# Design review: a minibinder against chaperonin GroS

A phenylalanine in a loop near the N terminus marks this site on chaperonin GroS, with a leucine just before it and an arginine two residues after it. This review covers variants of a 79-residue helical minibinder against that target. Every structure described, and every gain, loss or neutral effect, was a computational estimate rather than a measurement.

Target sequence: MSVSGAVKRIIPLFDRVLVQRVKAAERTASGLYIPEKSQETLNEAVVVAVGPGAPDKDGVVRPVAVKEGERILLPPYGGNSVKVGDQEYFLYRDSEILAKLSE

Starting binder: NEEDAAAEAGFPPDQLQEFALFREEFRGYSLRQLRGYRRFFKRLIRERGDELSDPQLRVFRRAVQILARAIREKARALQ

In silico complex, binder last:
């Protein structure tokens, strides 16, 4: 059976990761404190989709380190914005992600 | 260019940008990397295609085409 409802989001390639930034109010609810006035350089996001990974020097595909649904910390730069419907998302490389955030 | 435009008709603009970056990155890859990656995508489509959405299948099939051309071009350059 063919899929009747097409998915309109970007499908990441390589080691790219599609993320959605967490709004400031949601960050305080998560318990993460970042003094935004003094450090407006860091952003929390949630992983929406991941690419299949990139091949190493031997041609073996190494999967990305993050998975859909994980909360992560991003630098204040980089990434390409992508709009899917009324929502804004960003594409980052796996290597650009600064940290996974637990729970 | 014209071949890419025809093959990529119907993809969203931001996906076209992903394909362009995909092609640019391959300049730094060896034949071994390119062949391994093409084999990986072909296996993924063959073995798990039923689990993939139509957009995922279209993207991965295009990736195979891009890789096939990159392999030919790099092999020709090495002679």
């Amino acid at each position: 059976m063919s899929v009747s409802g097409a998915v309109k989001r970007i499908i990441p390639l390589f080691d790219r990761v599609l993320v959605q930034r967490v709004k400031a109010a949601e960050r305080t609810a998560s318990g993460l404190y970042i003094p935004e006035k003094s450090q407006e350089t860091l952003n929390e996001a949630v992983v929406v989709a991941v690419g299949p990974g990139a091949p190493d020097k031997d041609g073996v595909v190494r999967p990305v380190a993050v998975k859909e649904g994980e909360r992560i910390l991003l630098p204040p730069y980089g990434g390409n914005s992508v709009k899917v419907g009324d929502q804004e998302y960003f594409l980052y490389r796996d290597s650009e992600i600064l940290a996974k955030l637990s729970e | 260019n014209e071949e890419d435009a025809a093959a990529e008709a119907g993809f969203p603009p931001d996906q076209l940008q992903e394909f362009a970056l995909f092609r640019e990155e391959f300049r730094g890859y060896s034949l071994r990397q390119l062949r391994g990656y093409r084999r990986f995508f072909k296996r993924l489509i063959r073995e798990r295609g039923d689990e993939l959405s139509d957009p995922q299948l279209r993207v991965f099939r295009r990736a195979v085409q891009i890789l096939a051309r990159a392999i030919r071009e790099k092999a020709r350059a090495l002679q």

A script chose the mutations. Each variant was built on the baseline, meaning the best design up to that point, and was compared with it.

## The binder's helical faces

Under the Q56W variant, interaction with the target was predicted to be disfavoured. The mutation replaced a flexible amide on binder helix 4 with a bulky indole. Neither this variant nor the starting design could be placed reliably on GroS, so no particular contact explained the loss.

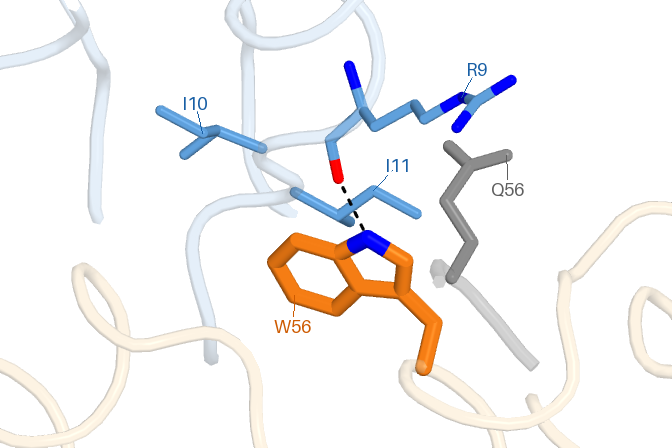
Binder mutation Q56W with target R9, I10 and I11, showing the old side chain in gray, the new one in orange and target residues in blue. Dashes in these pictures mark polar contacts in a single prediction; the text follows the consensus of the predictions, so the two can differ.

The binder carrying E18I roughly matched the baseline in predicted binding and was not kept. Helix 2 exchanged a negative charge for a branched hydrocarbon, and the binder's position on the target remained uncertain.

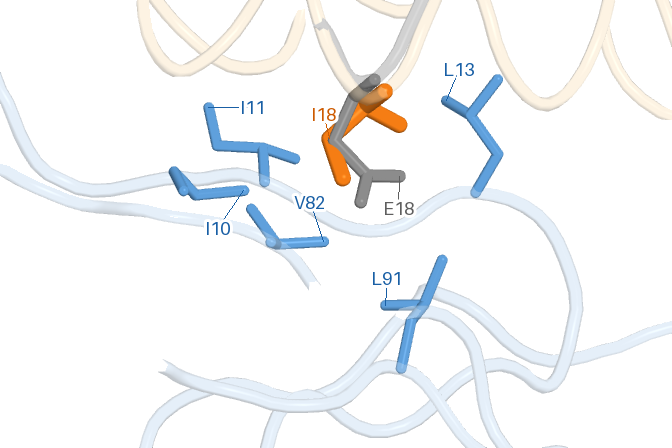
Binder mutation E18I with target I10, I11, L13, V82 and L91, the old binder overlaid on the new pose.

F19L was flagged for a possible loss of predicted affinity. Leucine kept this helix 2 position hydrophobic but gave up the aromatic ring. The smaller side chain may have packed less well, although there was no dependable complex in which to check.

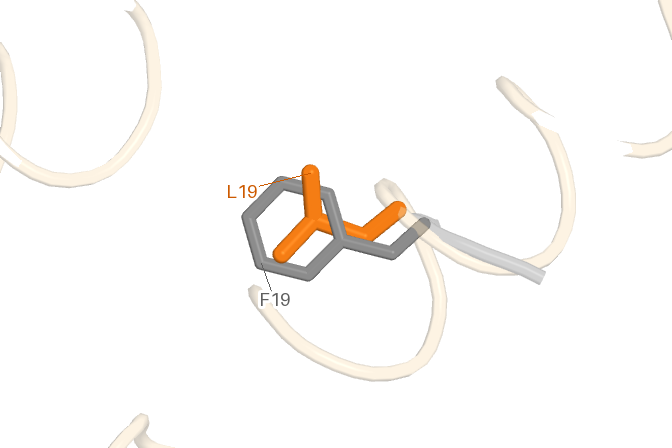
Binder mutation F19L, the old binder overlaid on the new pose, with no target residue near enough to draw.

With E18I and R32K together, the modelled interaction was essentially unaffected, and the pair was set aside. R32K preserved a positive charge on helix 3, and this conservative exchange added nothing evident to E18I alone. The binding mode stayed unresolved.

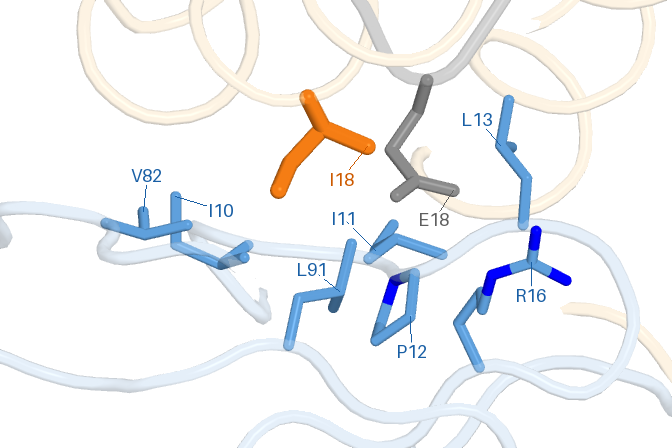
Binder mutation E18I with target residues including I11, P12, L13 and R16.

The design carrying F22M and Q33Y underperformed the baseline in computed binding. Helix 2 traded a rigid ring for a flexible thioether, while helix 3 traded an amide for a phenol. With both changed at once and no trustworthy placement, their effects could not be separated.

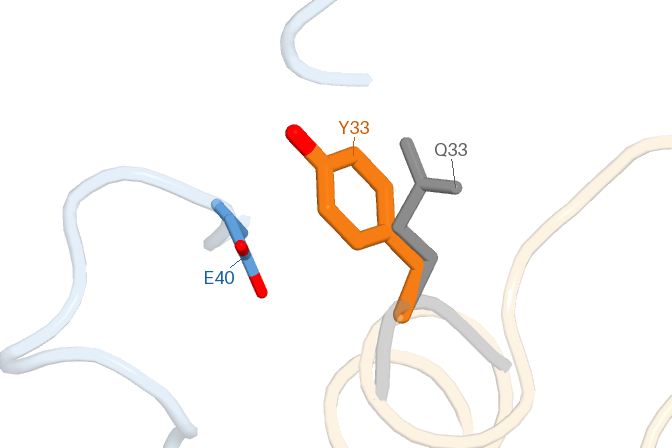
Binder mutation Q33Y with target E40, the old binder overlaid on the new pose.

S53F with Q56L drew a flag for a predicted drop in affinity. Both replaced polar side chains with hydrophobic ones, in a binder loop and in helix 4 respectively, and the docking remained ambiguous. Taken with Q56W, this hinted that glutamine suited binder position 56, though S53F could also have been responsible.

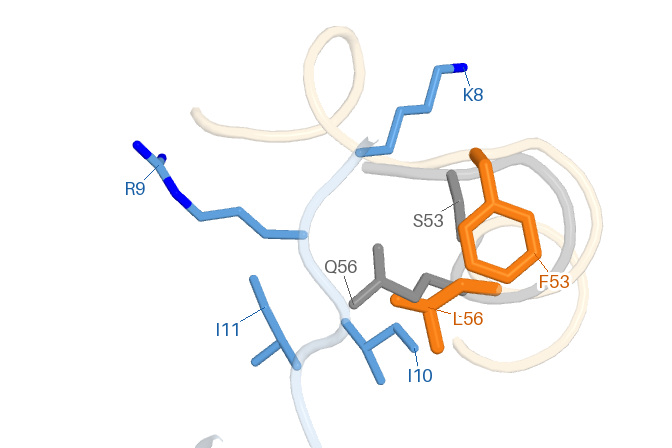
Binder mutations Q56L and S53F with target K8, R9, I10 and I11, the old binder overlaid on the new pose.

Under Y37F, predicted interaction was about the same, and the tyrosine was retained. The mutation removed only a hydroxyl from the helix 3 ring. Neither design had a well-defined pose, so the tie said little about what that group could do in a settled interface.

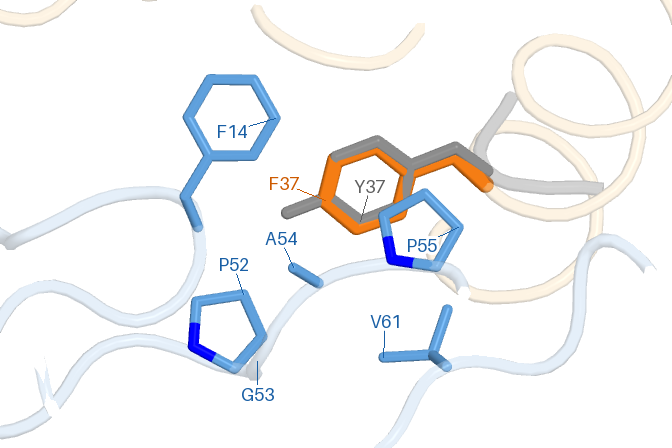
Binder mutation Y37F with target F14, P52, G53, A54, P55 and V61.

The binder bearing D14P and F40Y fell short of the baseline in modelled binding. Proline removed a charge and constrained the backbone early in helix 2, while tyrosine added a polar hydroxyl to a helix 3 ring. No reliable contacts were available to show which mattered.

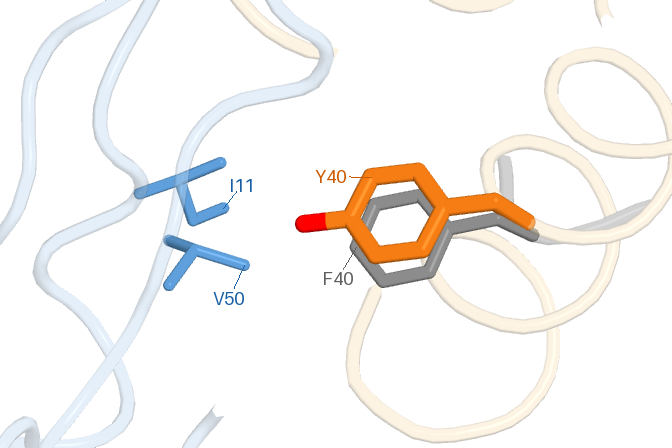
Binder mutation F40Y with target I11 and V50, the old binder overlaid on the new pose.

The flag on E18W with Q33L was a possible loss of computed affinity. Helices 2 and 3 each gave up a polar side chain for a hydrophobic one. The added nonpolar surface did not bring a convincing placement on GroS.

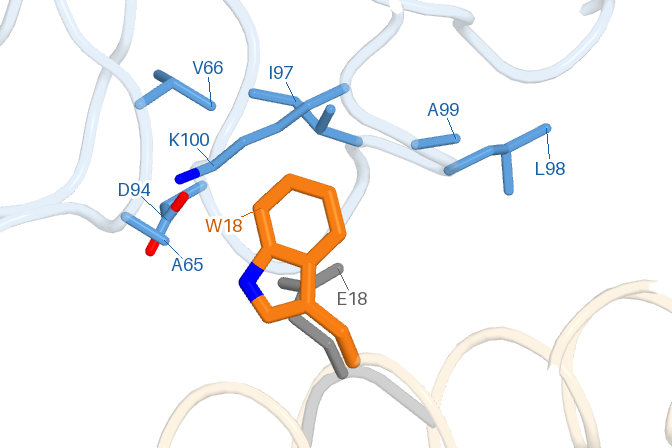
Binder mutation E18W with target residues including V66, D94, I97 and L98, the old binder overlaid on the new pose.

Under Y37V, binding was computed to be less favourable, and the pose was still in doubt. Since phenylalanine had been tolerated at this helix 3 position, the aromatic ring probably mattered. Valine has a much shorter reach, and its branching next to the backbone also suits helices poorly.

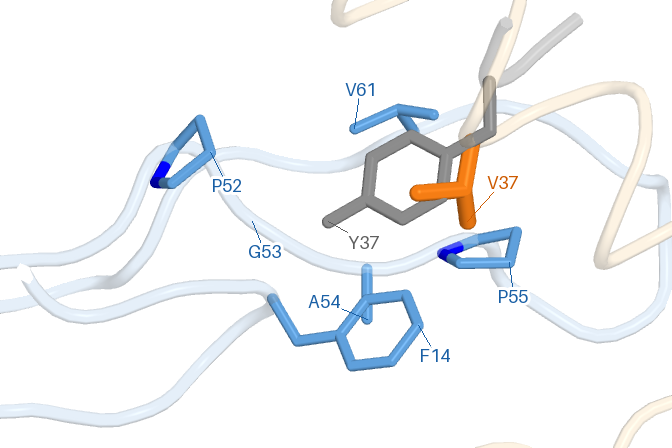
Binder mutation Y37V with target F14, P52, G53, A54, P55 and V61.

The design carrying E18Y trailed the baseline in predicted binding, again without a credible complex. Isoleucine had been neutral at this helix 2 position, whereas both variants with an aromatic residue there did worse. That suggested a limit on bulk, although only tyrosine tested it in isolation.

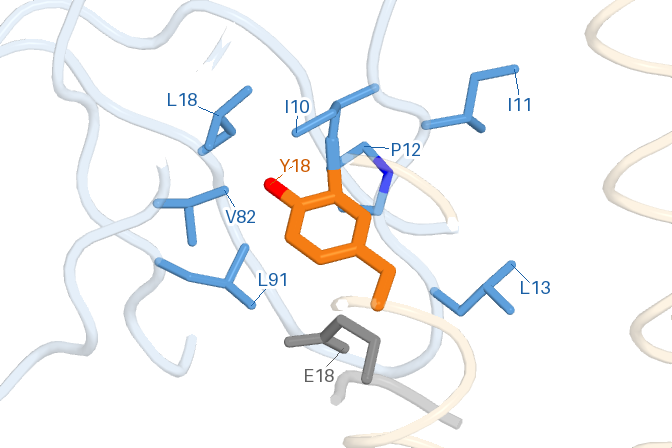
Binder mutation E18Y with target residues including P12, L13, V82 and L91.

F22W was flagged for lower predicted affinity. The helix 2 side chain stayed aromatic but grew larger, and its partners could not be identified with confidence. Alongside the variant containing F22M, the result was consistent with a preference for phenylalanine's size and shape.

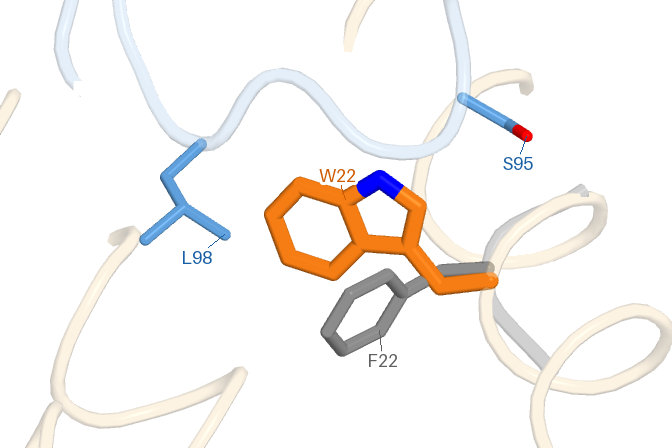
Binder mutation F22W with target S95 and L98, the old binder overlaid on the new pose.

With L21Y and F60W, interaction was expected to be disfavoured. Both enlarged a hydrophobic side chain and added a polar group, on helices 2 and 4 respectively. The uncertain docking offered no explanation, and the starting design remained the baseline.

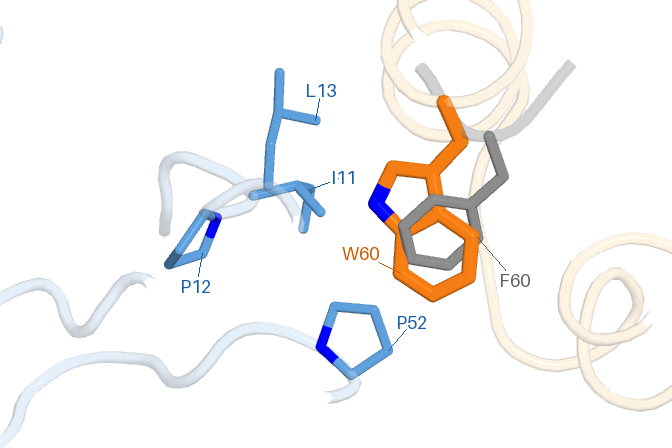
Binder mutation F60W with target I11, P12, L13 and P52.

## Helix 4 and the target's N-terminal loop

The binder carrying P55D outperformed the baseline in predicted binding and took its place. The complex could now be modelled with confidence, with binder D55 just grazing target R9 and I11. Such light contact seemed too little to explain the gain. Aspartate may have helped through a loose attraction to the arginine, or by suiting the start of helix 4, where negative charge complements the helix dipole.

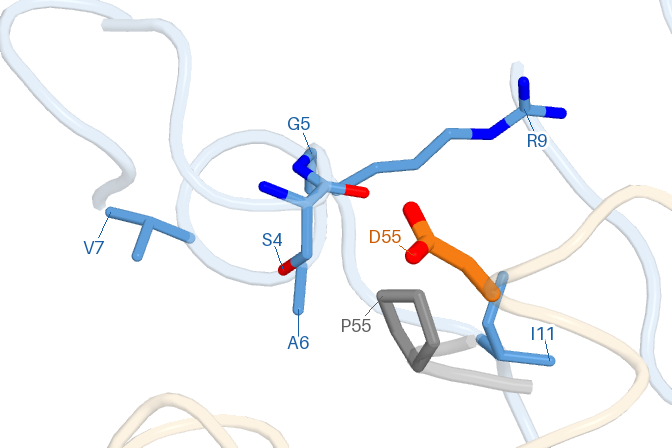
Binder mutation P55D with target S4, G5, A6, V7, R9 and I11.

## Helices 2 and 3 around target F14, R16 and P52

F40M was flagged for a large loss of predicted affinity. In the baseline, F40 on binder helix 3 rested against target P52 and V61; with methionine there, the binder no longer had a reliable pose. A flat, rigid ring fits well against proline and valine, and a flexible chain probably could not replace it.

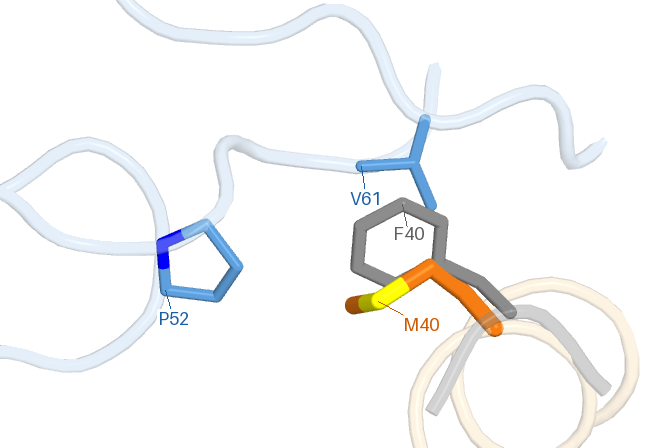
Binder mutation F40M with target P52 and V61.

Under Q15I with L21E, the modelled interaction was strongly disfavoured, and the placement became uncertain. On binder helix 2, Q15 had lain against target I11 and hydrogen-bonded to its backbone, while L21 had packed along target R16. An isoleucine side chain cannot make that bond, and glutamate, though opposite in charge to arginine, offers less nonpolar surface than leucine. Either mutation could have caused the loss.

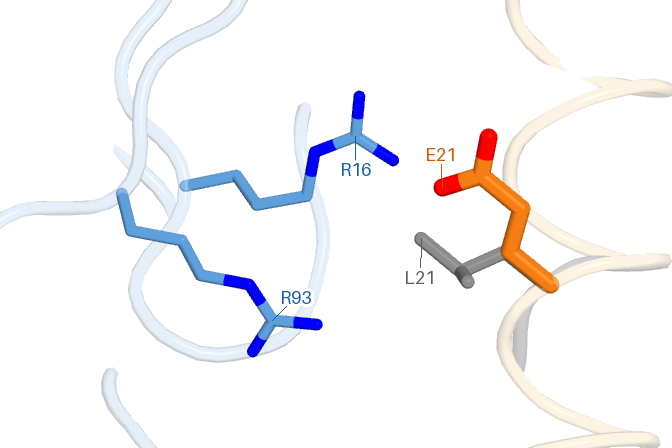
Binder mutation L21E with target R16 and R93, the variant overlaid on the earlier design's pose.

The design carrying Y29S and F41L far outperformed the baseline in computed binding, and both mutations were carried forward. Y29, in a binder loop, had leaned on target F14 and P55, whereas serine made no lasting contact. On helix 3, F41 had pressed against target P52, which leucine only brushed.

The new contacts appeared on helix 2 instead: binder Q17 hydrogen-bonded to the backbone of target S81, and binder E18 settled against target P12 and L13. Removing bulk may have let that helix seat more closely, but neither mutation was tested alone.

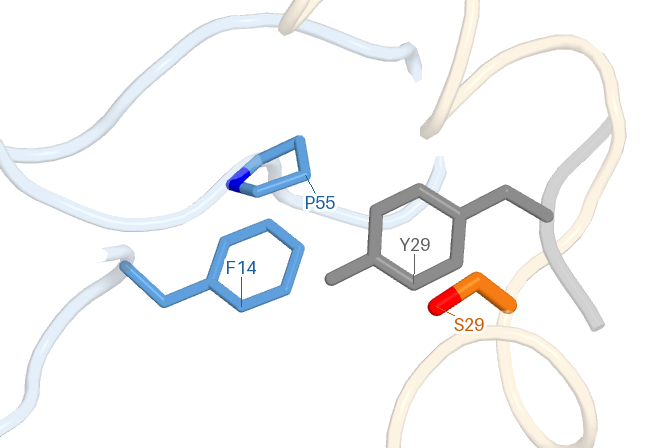
Binder mutation Y29S with target F14 and P55.

## The start of helix 2, beside target I10 and I11

The flag on Q15V was a steep fall in predicted affinity. Binder Q15 had both touched target I11 and bonded to its backbone, while valine managed only a glancing contact with target R9. Together with the variant containing Q15I, this suggested that the position needed glutamine's reach and amide group, even beside a hydrophobic target residue.

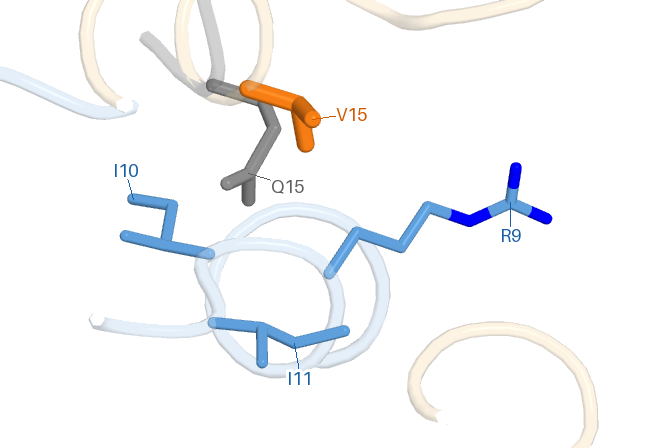
Binder mutation Q15V with target R9, I10 and I11.

Under D14A, interaction was predicted to be favoured, and the mutation was kept. Both aspartate and alanine sat against target I10, so no change of partner explained the gain. A methyl group plausibly suited the isoleucine better than a carboxylate, which is costly to strip of water. The earlier D14P had also removed the charge, but it restricted the backbone and came paired with F40Y.

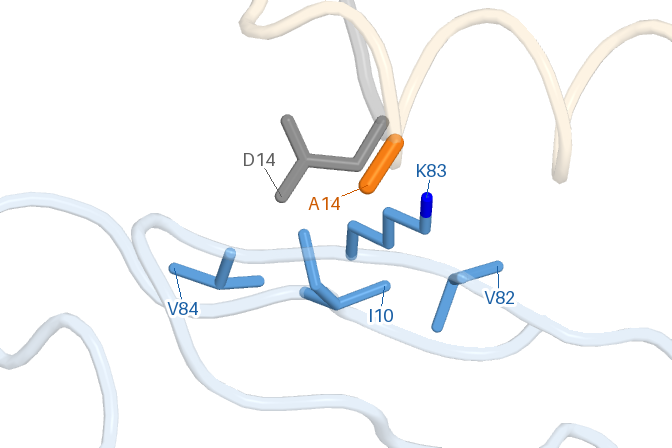
Binder mutation D14A with target I10, V82, K83 and V84.

## The whole interface

The best design combined D14A, Y29S, F41L and P55D. It ranked far above the start in predicted binding, with a confidently modelled interface.

Final binder: NEEDAAAEAGFPPAQLQEFALFREEFRGSSLRQLRGYRRFLKRLIRERGDELSDDQLRVFRRAVQILARAIREKARALQ

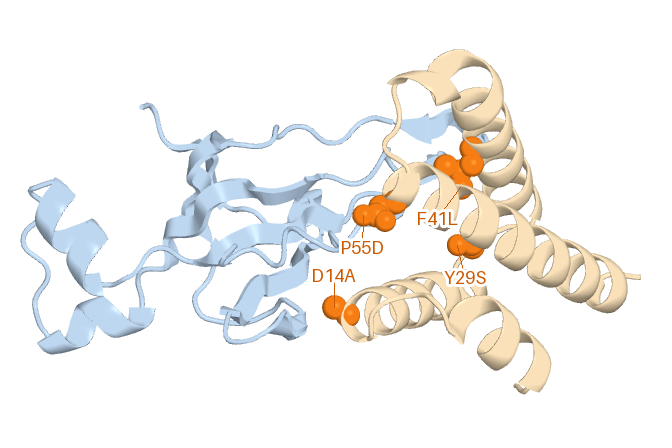
The final complex, with the target in pale blue, the binder in pale orange and side chains that differ from the start as orange spheres.

The predictions favoured a hydrophobic face covering target I11, L13 and F14. Binder F19, F22, V59, F60 and A63 surrounded target L13, and binder F22, F26 and Y37 met target F14. Binder D55, Q56, V59 and F60 lined target I11, while binder F40 covered target P52 and V61. Single mutations supported phenylalanine at binder positions 19, 22 and especially 40, and an aromatic ring at 37.

Around that face, the models favoured polar side chains able to reach the target's backbone. Binder Q15 bonded to target I11, binder Q17 to target S81, binder Q33 to target P55 and D56, and binder Y37 to target F14 and G53. Of these, Q15 had the clearest support from the variants. Acidic residues matched the target's arginines, with binder E18 forming a salt bridge to target R16, and the untested binder E25 to target R16 and R93.

At the edges, the predictions preferred alanine at binder position 14, aspartate at 55, and the smaller pair of serine and leucine at 29 and 41. They argued against branched hydrophobic residues at 15, aromatics at 18, tryptophan at 22 or 56, and methionine in place of the ring at 40.